# Nanobody recognition of CbiX

The target is the cobalamin biosynthesis protein CbiX from Lentisphaerota, possibly a single domain of it.

Target sequence: MYLILKGKRMTKKAFIIVAHGSRLESANKEILALADNLKHKLSGYSETFHAFLEFTKPTLADTLDTLTEKGINHIIVFPYFLIEGSHLYDIKRIVSKYEELHKNISFCVTSHIGSFPGIEDFIANYLTLTS

Starting nanobody, numbered sequentially along the chain: QVQLVESGGGLVQAGGSLRLSCAASGFTFSIVTVRWYRQAPGKEREWVAAINLNLGNKYYADSVKGRFTISRDNAKNTVYLQMNSLKPEDTAVYYCNVNVPASAETAVEYWGQGTQVTVSA

Here is the predicted structure of the unmutated complex.
């Protein structure tokens, strides 16, 4: 079939930065600032979103509701955590629920910060520069 | 270069089994969802099954649930579709499909060439 051999279609994608959330508003504002800074540093990015698991809005579900209504075809969820824990399972569970409801959308949950390849080199370099 | 190559199709009697393979190359395997579709002569292409290689979730169309099993072998960058209790209505060309991230805002959809499955009565 002709359509099978085309091989290329462009689809829309978006990023969500997910943090735990805090009753301390200054902690939440750090996430908002990070999301804003990443939007400006990721060339071609117009759809960088944030979400919180607890304590403040928008929740991850709120943000996923918004994105699944916008015709986004690929959603990448970035857990803003240093170490593994129950919150990573919570993120995967919530994302899996939306995947089941929206089988036409591709979902990916990235590694959390503490497991990024090269994180030890980044930390060592930073410590060397500040010494 | 992104490539998808289906194999494992053939002729089988009703009630039989086949295992299809989708061998993938040219992209990061662990961040995509691989989908199987099929198209019978004179019919529209229909979705059959999917596996999210990042989250591990598996999904099936109602018409194949309980008979087909999707799986993967990460060492070989290959997704399998195990098809059991085959029926004549399963006769179709089977295709694998992925969307691979290409830029900050886009992904590119890729299709394999397809593999023929024929189920005789």
């Amino acid at each position: 079939m002709y359509l099978i051999l085309k091989g290329k279609r462009m689809t829309k994608k978006a990023f969500i930065i997910v943090a735990h959330g805090s009753r301390l508003e200054s902690a939440n504002k750090e996430i908002l600032a990070l999301a804003d800074n990443l939007k400006h540093k990721l060339s071609g990015y117009s759809e960088t979103f944030h979400a919180f698991l607890e304590f403040t809005k928008p929740t991850l579900a709120d943000t996923l509701d918004t994105l699944t209504e916008k015709g986004i075809n690929h959603i990448i969820v970035f857990p803003y955590f240093l170490i593994e824990g129950s919150h990573l399972y919570d993120i995967k569970r919530i994302v899996s629920k939306y995947e089941e409801l929206h089988k036409n959308i591709s979902f990916c949950v990235t590694s959390h910060i503490g497991s990024f390849p090269g994180i030890e080199d980044f930390i060592a370099n930073y410590l060397t520069l500040t010494s | 270069q992104v490539q998808l190559v289906e194999s494992g199709g053939g002729l089988v009697q009703a009630g039989g089994s086949l295992r299809l393979s989708c061998a993938a190359s040219g992209f990061t395997f662990s961040i995509v969802t691989v989908r199987w579709y099929r198209q019978a002569p004179g019919k529209e292409r229909e979705w059959v099954a999917a596996i999210n290689l990042n989250l591990g979730n598996k999904y099936y169309a109602d018409s194949v649930k309980g008979r087909f099993t999707i799986s993967r072998d990460n060492a070989k960058n290959t997704v399998y579709l195990q098809m059991n209790s085959l029926k004549p209505e399963d006769t179709a060309v089977y295709y694998c499909n992925v969307n691979v991230p290409a830029s900050a805002e886009t992904a590119v959809e890729y299709w394999g060439q397809g593999t023929q499955v024929t189920v005789s009565a």

All structures and outcomes here are computed predictions, and none comes from an assay.

## 1. T33R/P101Y

In the binder, T33 of CDR1 grazes the target's E99 and S106, and P101 of CDR3 rests on the target's H74. With T33R/P101Y, the predicted outcome for binding is a decline. No reliable pose emerges. Either larger side chain could crowd the interface, and the starting nanobody remains the best design so far.

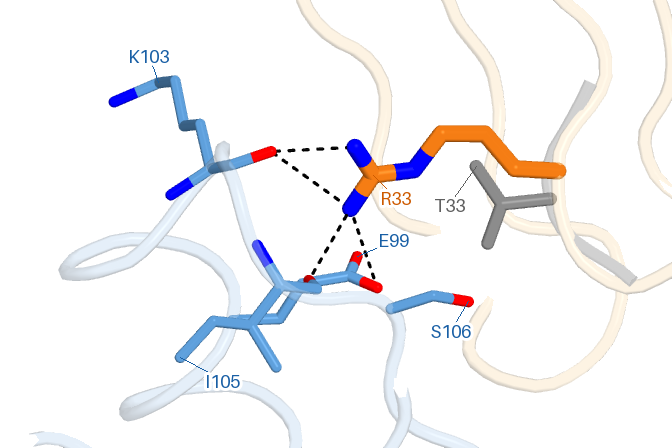
T33R near the target's E99, K103, I105 and S106, with the old side chain gray, the new one orange and target residues blue. Throughout, dashed lines are the polar contacts of just the one model drawn; a bond that most other predictions lack is treated as absent in the text.

## 2. Y59N

Y59 in CDR2 hydrogen-bonds to the target's E99 and lies against E99, E100 and K103. Y59N yields a much looser binder in the prediction and is dropped. The complex has no dependable pose. Asparagine can hydrogen-bond, but probably lacks the reach and broad face of tyrosine.

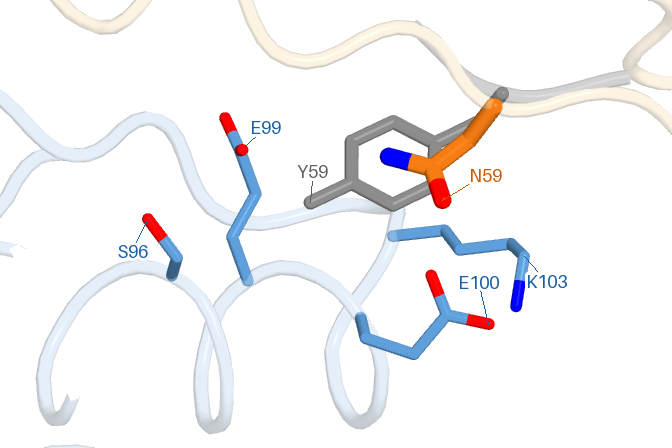
Y59N with the target's S96, E99, E100 and K103.

## 3. L55F

L55 in CDR2 nestles against the target's helical K92 and strand residue V109. With L55F, the binder is expected to bind far less tightly, so leucine stays. The binder's placement becomes uncertain. Both residues are hydrophobic, which suggests that shape matters between this helix and strand.

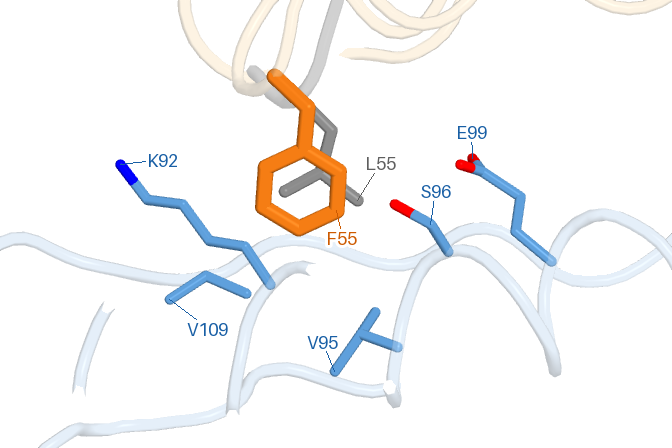
L55F with the target's K92, V95, S96, E99 and V109.

## 4. N52W

N52 in CDR2 sits against the target's E99, hydrogen-bonding to it and to the backbone of F107. Under N52W, predicted binding worsens sharply, and the edit is discarded. No convincing pose is found. A bulky indole probably cannot reproduce the amide's link between helix and strand.

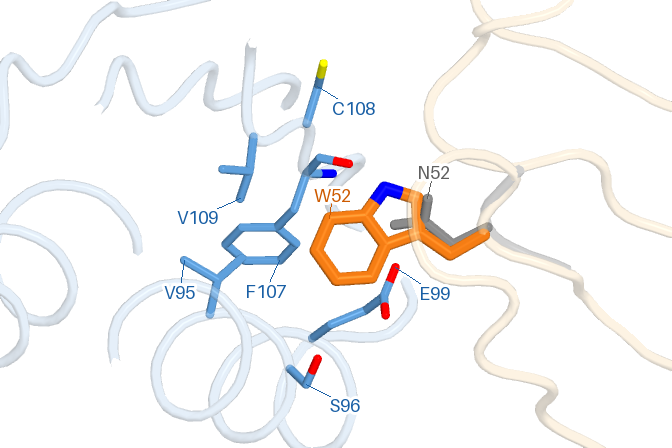
N52W, overlaid on the earlier design's pose, with the target's V95, S96, E99, F107, C108 and V109.

## 5. N52S

N52S puts a small polar residue where the binder's asparagine links the target's E99 and F107. The predicted outcome is a steep decline, and asparagine stays. The pose is again unresolved. Excess bulk cannot be the only hazard here, and serine may be too short to reach both partners.

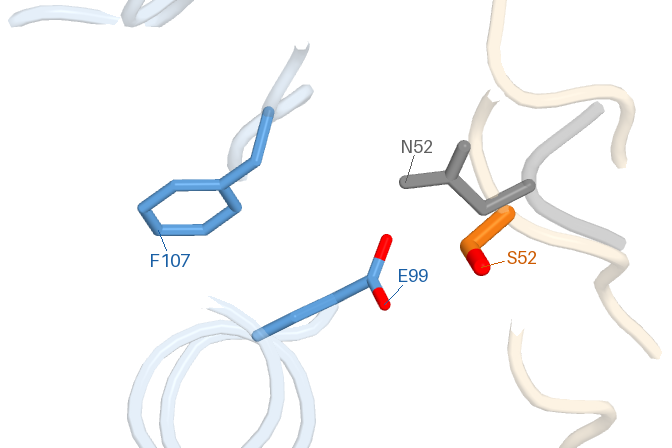
N52S, overlaid on the earlier design's pose, with the target's E99 and F107.

## 6. Y110N

Y110 in CDR3 only brushes the target's K8. Y110N yields a binder predicted to be about equivalent to the best design so far, and is not adopted. The asparagine lies against K8 and hydrogen-bonds to it, but an exposed bond that competes with water may add little.

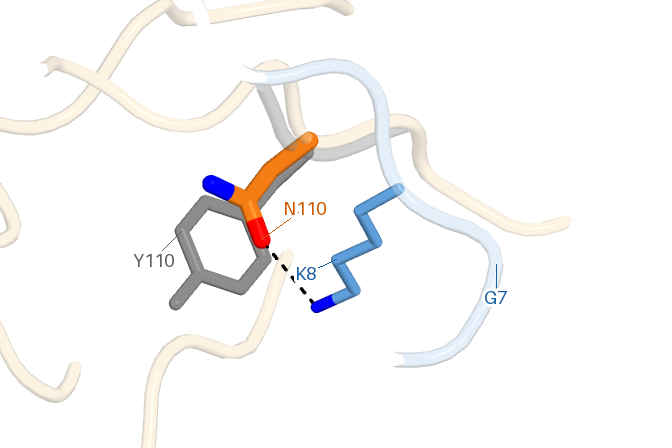
Y110N with the target's G7 and K8.

## 7. L55M/A104P

The binder's L55 contacts the target's K92 and V109, while A104 in CDR3 skims K13, F15 and S43 to Y45. With L55M/A104P, the binder is expected to bind far less tightly, and neither edit is kept. No trustworthy pose results. Methionine may fit less well than leucine, or proline may distort CDR3.

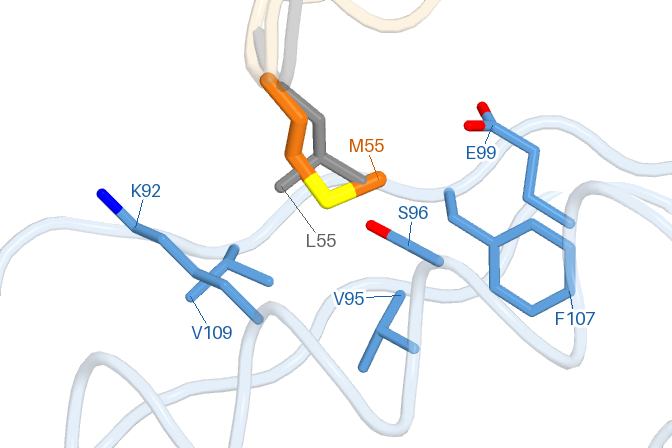
L55M with the target's K92, V95, S96, E99, F107 and V109.

## 8. N52D/N99S

The binder's N52 bonds to the target's E99 and F107, and its N99 in CDR3 lightly touches the target's T11, H74 and S106. For N52D/N99S, modelled binding worsens greatly, and the pair is dropped. The docking is uncertain. Aspartate loses the amide's hydrogen-bond donor and would put negative charge beside E99, though N99S may also contribute.

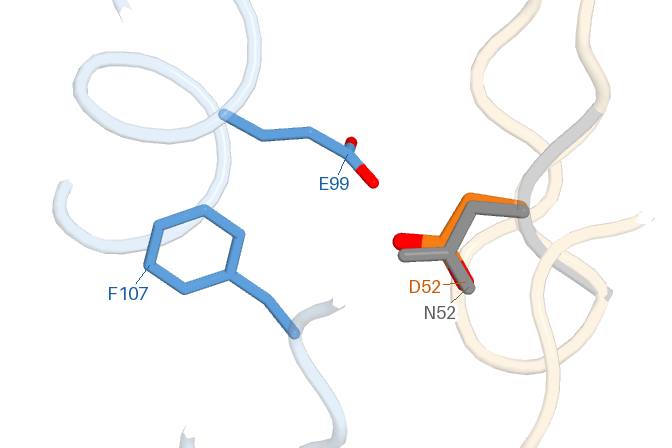
N52D, overlaid on the earlier design's pose, with the target's E99 and F107.

## 9. N54Q/Y59A

In CDR2, N54 lies on the target's C108 and hydrogen-bonds to the backbone of V109, while Y59 covers E99, E100 and K103. The predicted outcome of N54Q/Y59A is a large decline, and both edits are discarded. No pose is well supported. Losing the tyrosine could suffice, as Y59N suggests, so the effect of N54Q remains unknown.

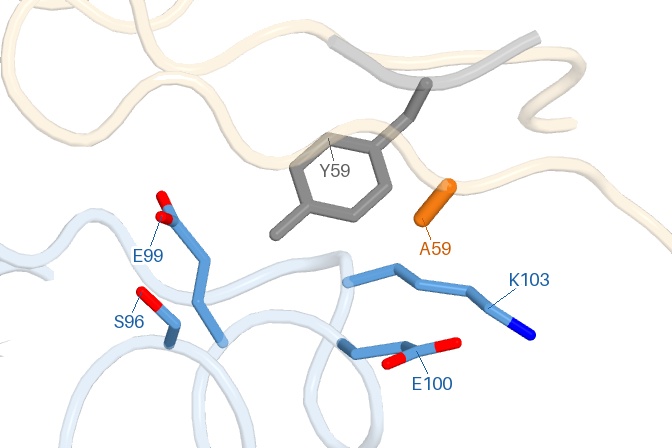
Y59A with the target's S96, E99, E100 and K103.

## 10. E109Y

The binder's E109 in CDR3 lies against the target's R9 and pairs with it backbone to backbone. E109Y yields about the same predicted binding and is not carried forward.

The pose shifts, however. The tyrosine lies along the target's K6 to R9 and pairs with the backbone of G7. The binder's A107 changes partner from T11 to R9, E105 pairs with T11, and A104 with K13. Its S103 loses the bond to K13, and V108 leaves M10. CDR3 appears to slide along the target strand, trading one register for a comparable one.

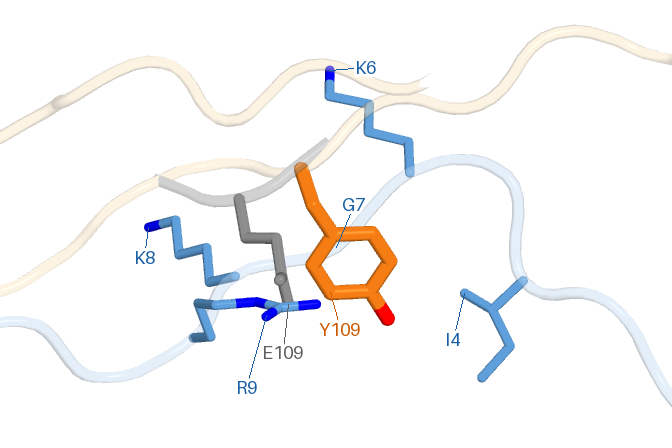
E109Y with the target's I4, K6, G7, K8 and R9.

## 11. A104R

The binder's A104 has only glancing contact with the target's K13, F15 and S43 to Y45. With A104R, the binder is expected to bind about as tightly, so alanine stays. The arginine rests on the target's G44 and hydrogen-bonds to the backbone of K41, while its own backbone bonds to K13. The cost of ordering a long side chain may offset these gains.

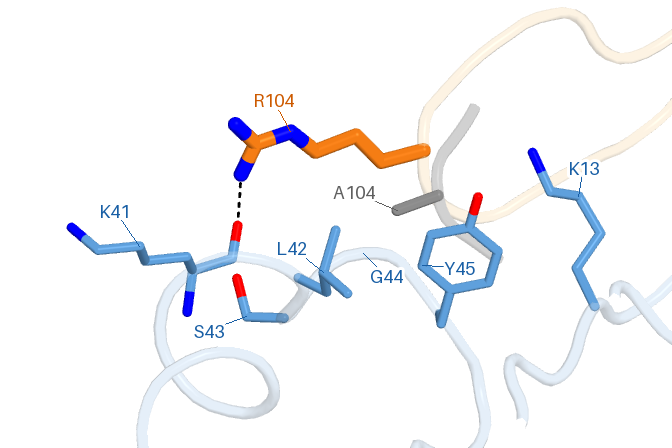
A104R with the target's K13, K41, L42, S43, G44 and Y45.

## 12. N52K

N52K places a positive charge where the binder's asparagine bonds to the target's E99 and F107. Predicted binding worsens severely, and the edit is dropped. No credible pose forms, although lysine could in principle pair with E99. Together, the replacements at 52 suggest a need for asparagine's particular length and bonding geometry.

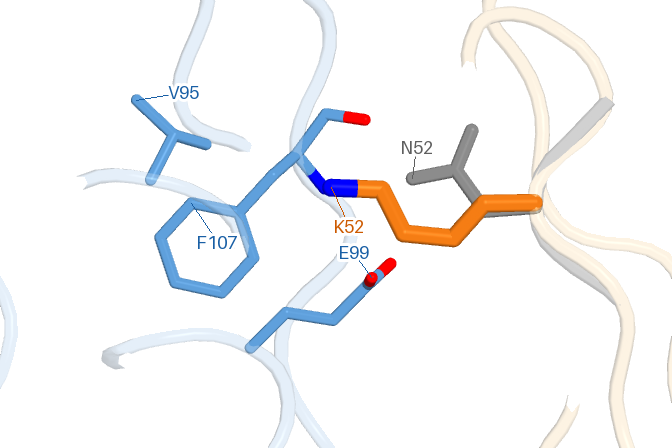
N52K, overlaid on the earlier design's pose, with the target's V95, E99 and F107.

## 13. S103D/E109T

In CDR3, the backbone of S103 bonds to the target's K13, and E109 pairs with and rests on R9. The predicted outcome of S103D/E109T is essentially no change, leaving the starting nanobody in place. The aspartate only grazes the target's K13 and Y45. The threonine loses the packing on R9 but keeps the backbone pairing, which probably matters more than the side chain.

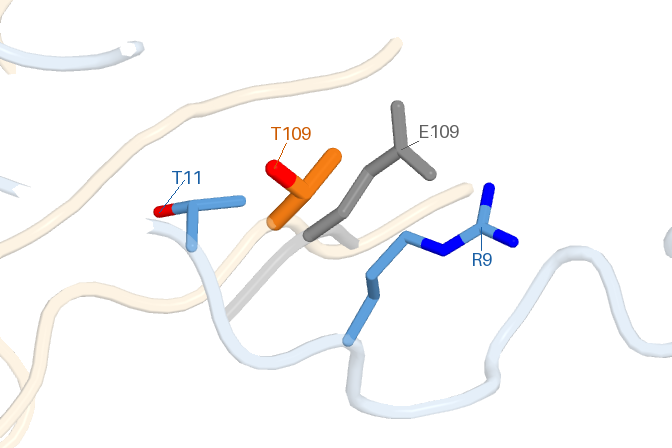
E109T with the target's R9 and T11.

## 14. A107G

The binder's A107 pairs backbone to backbone with the target's T11. A107G yields a tighter binder in the prediction and becomes the best design so far. Glycine keeps the pairing, and its backbone makes a further hydrogen bond to T11. Its flexibility may allow a closer approach in this version of the loop.

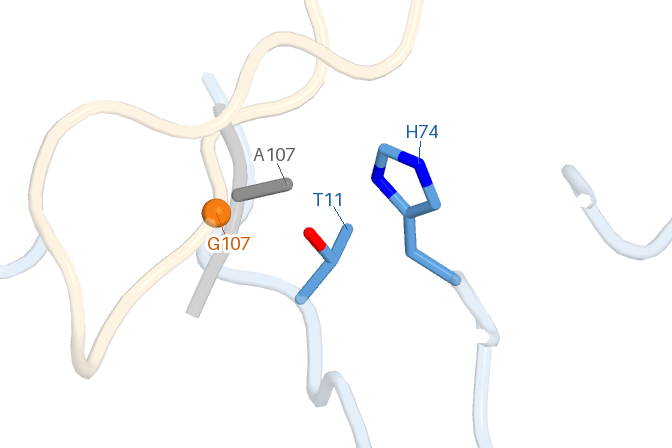
A107G with the target's T11 and H74.

## 15. L55V/Y59W

In CDR2, L55 meets the target's K92 and V109, and Y59 bonds to E99 while covering E100 and K103. With L55V/Y59W, the binder is expected to bind far less tightly than the A107G design, which stands. The pose is left in doubt. Valine shortens the hydrophobic reach and tryptophan lacks the hydroxyl, so either could be responsible.

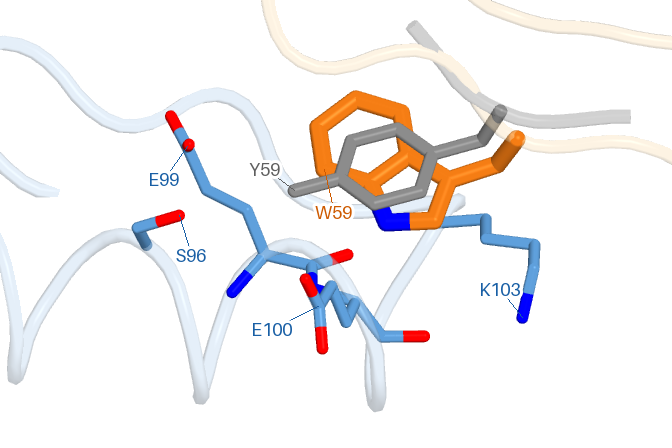
Y59W with the target's S96, E99, E100 and K103.

## 16. T106W

The binder's T106 in CDR3 rests on the target's M10. Under T106W, predicted binding improves, and the best design so far now carries T106W/A107G.

The indole spreads across the target's L3, M10, T11 and K12. Next to it, the binder's E105 gains packing and a salt bridge with K12, plus backbone pairing with K13. The large ring probably buries nonpolar surface that threonine leaves exposed, and may steady the loop.

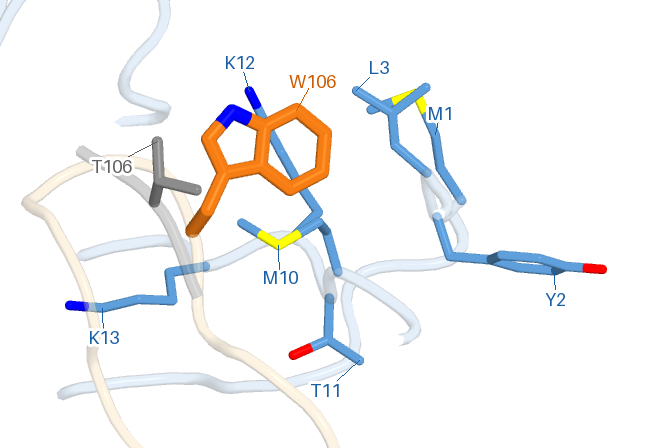
T106W with the target's M1, Y2, L3, M10, T11, K12 and K13.

## 17. P101Y/V108T

In CDR3, P101 sits on the target's H74, and V108 on K8 and M10. The predicted outcome of P101Y/V108T is a large decline, and neither edit is kept.

The tyrosine contacts the target's K13 and H74, and the binder's V32 also reaches H74. However, the threonine retains only M10, and the binder's R35 loses its hydrogen bond to the target's S106. Losing proline's rigidity or valine's nonpolar surface could explain the result. Both designs with P101Y fare poorly, but neither isolates it.

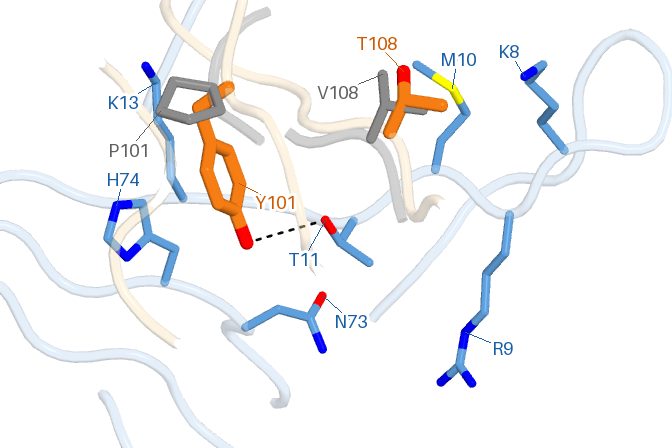
P101Y/V108T with the target's K8, R9, M10, T11, K13, N73 and H74.

## 18. S30G/G107A

S30 in CDR1 has no lasting contact with the target, while the binder's G107 bonds through its backbone to the target's T11. S30G/G107A yields a much tighter binder in the prediction and becomes the best design so far.

The restored alanine gives up the extra bond to T11, keeps the backbone pairing, and now lies against the target's K13 and H74. G30 still makes no lasting contact. Alanine may fit better once W106 is present, or G30 may relax CDR1. The contacts do not settle which edit accounts for the gain.

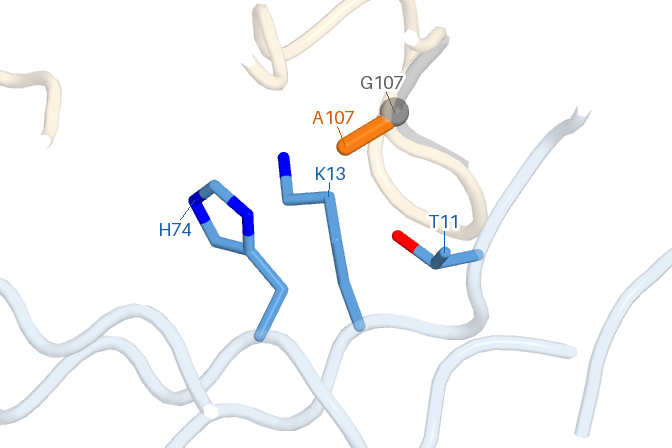
G107A with the target's T11, K13 and H74.

## What the target asks of a binder

The best design overall differs from the start by S30G/T106W. It has a confidently modelled interface and is predicted to bind far better.

Final sequence: QVQLVESGGGLVQAGGSLRLSCAASGFTFGIVTVRWYRQAPGKEREWVAAINLNLGNKYYADSVKGRFTISRDNAKNTVYLQMNSLKPEDTAVYYCNVNVPASAEWAVEYWGQGTQVTVSA

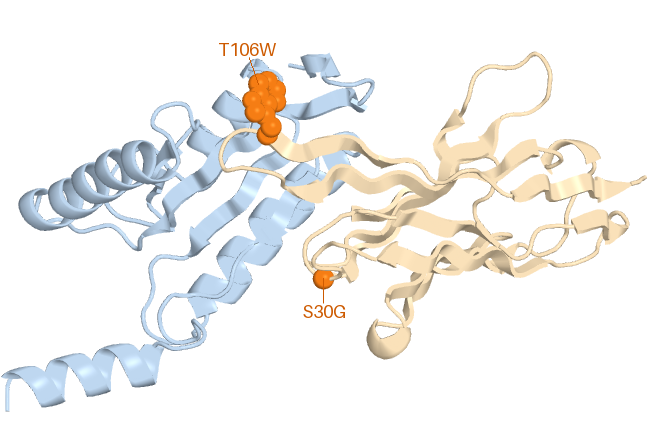
The final complex, with the target pale blue, the binder pale orange and side chains that differ from the start as orange spheres.

The predictions favor leaving CDR2 intact against the target's K92 to K103 region and the adjoining strand. It needs asparagine at 52 to link E99 and F107, leucine at 55 against K92 and V109, and tyrosine at 59 over E99, E100 and K103. The binder's N54 and N57 add hydrogen bonds, supported from outside CDR2 by I31, R35 and W47.

In CDR3, the predictions favor backbone pairing with the target's R9, T11 and K13, and a large aromatic at 106 over L3 and M10. Position 107 suits a small residue, with alanine in the best combination, alongside G30. The binder's P101 and V108 are best retained, whereas 103, 104, 109 and 110 accept the replacements tried without clear gain.

The main things to avoid are changes of size, shape or charge at 52, 55 and 59, and the assumption that an added contact will by itself improve predicted binding.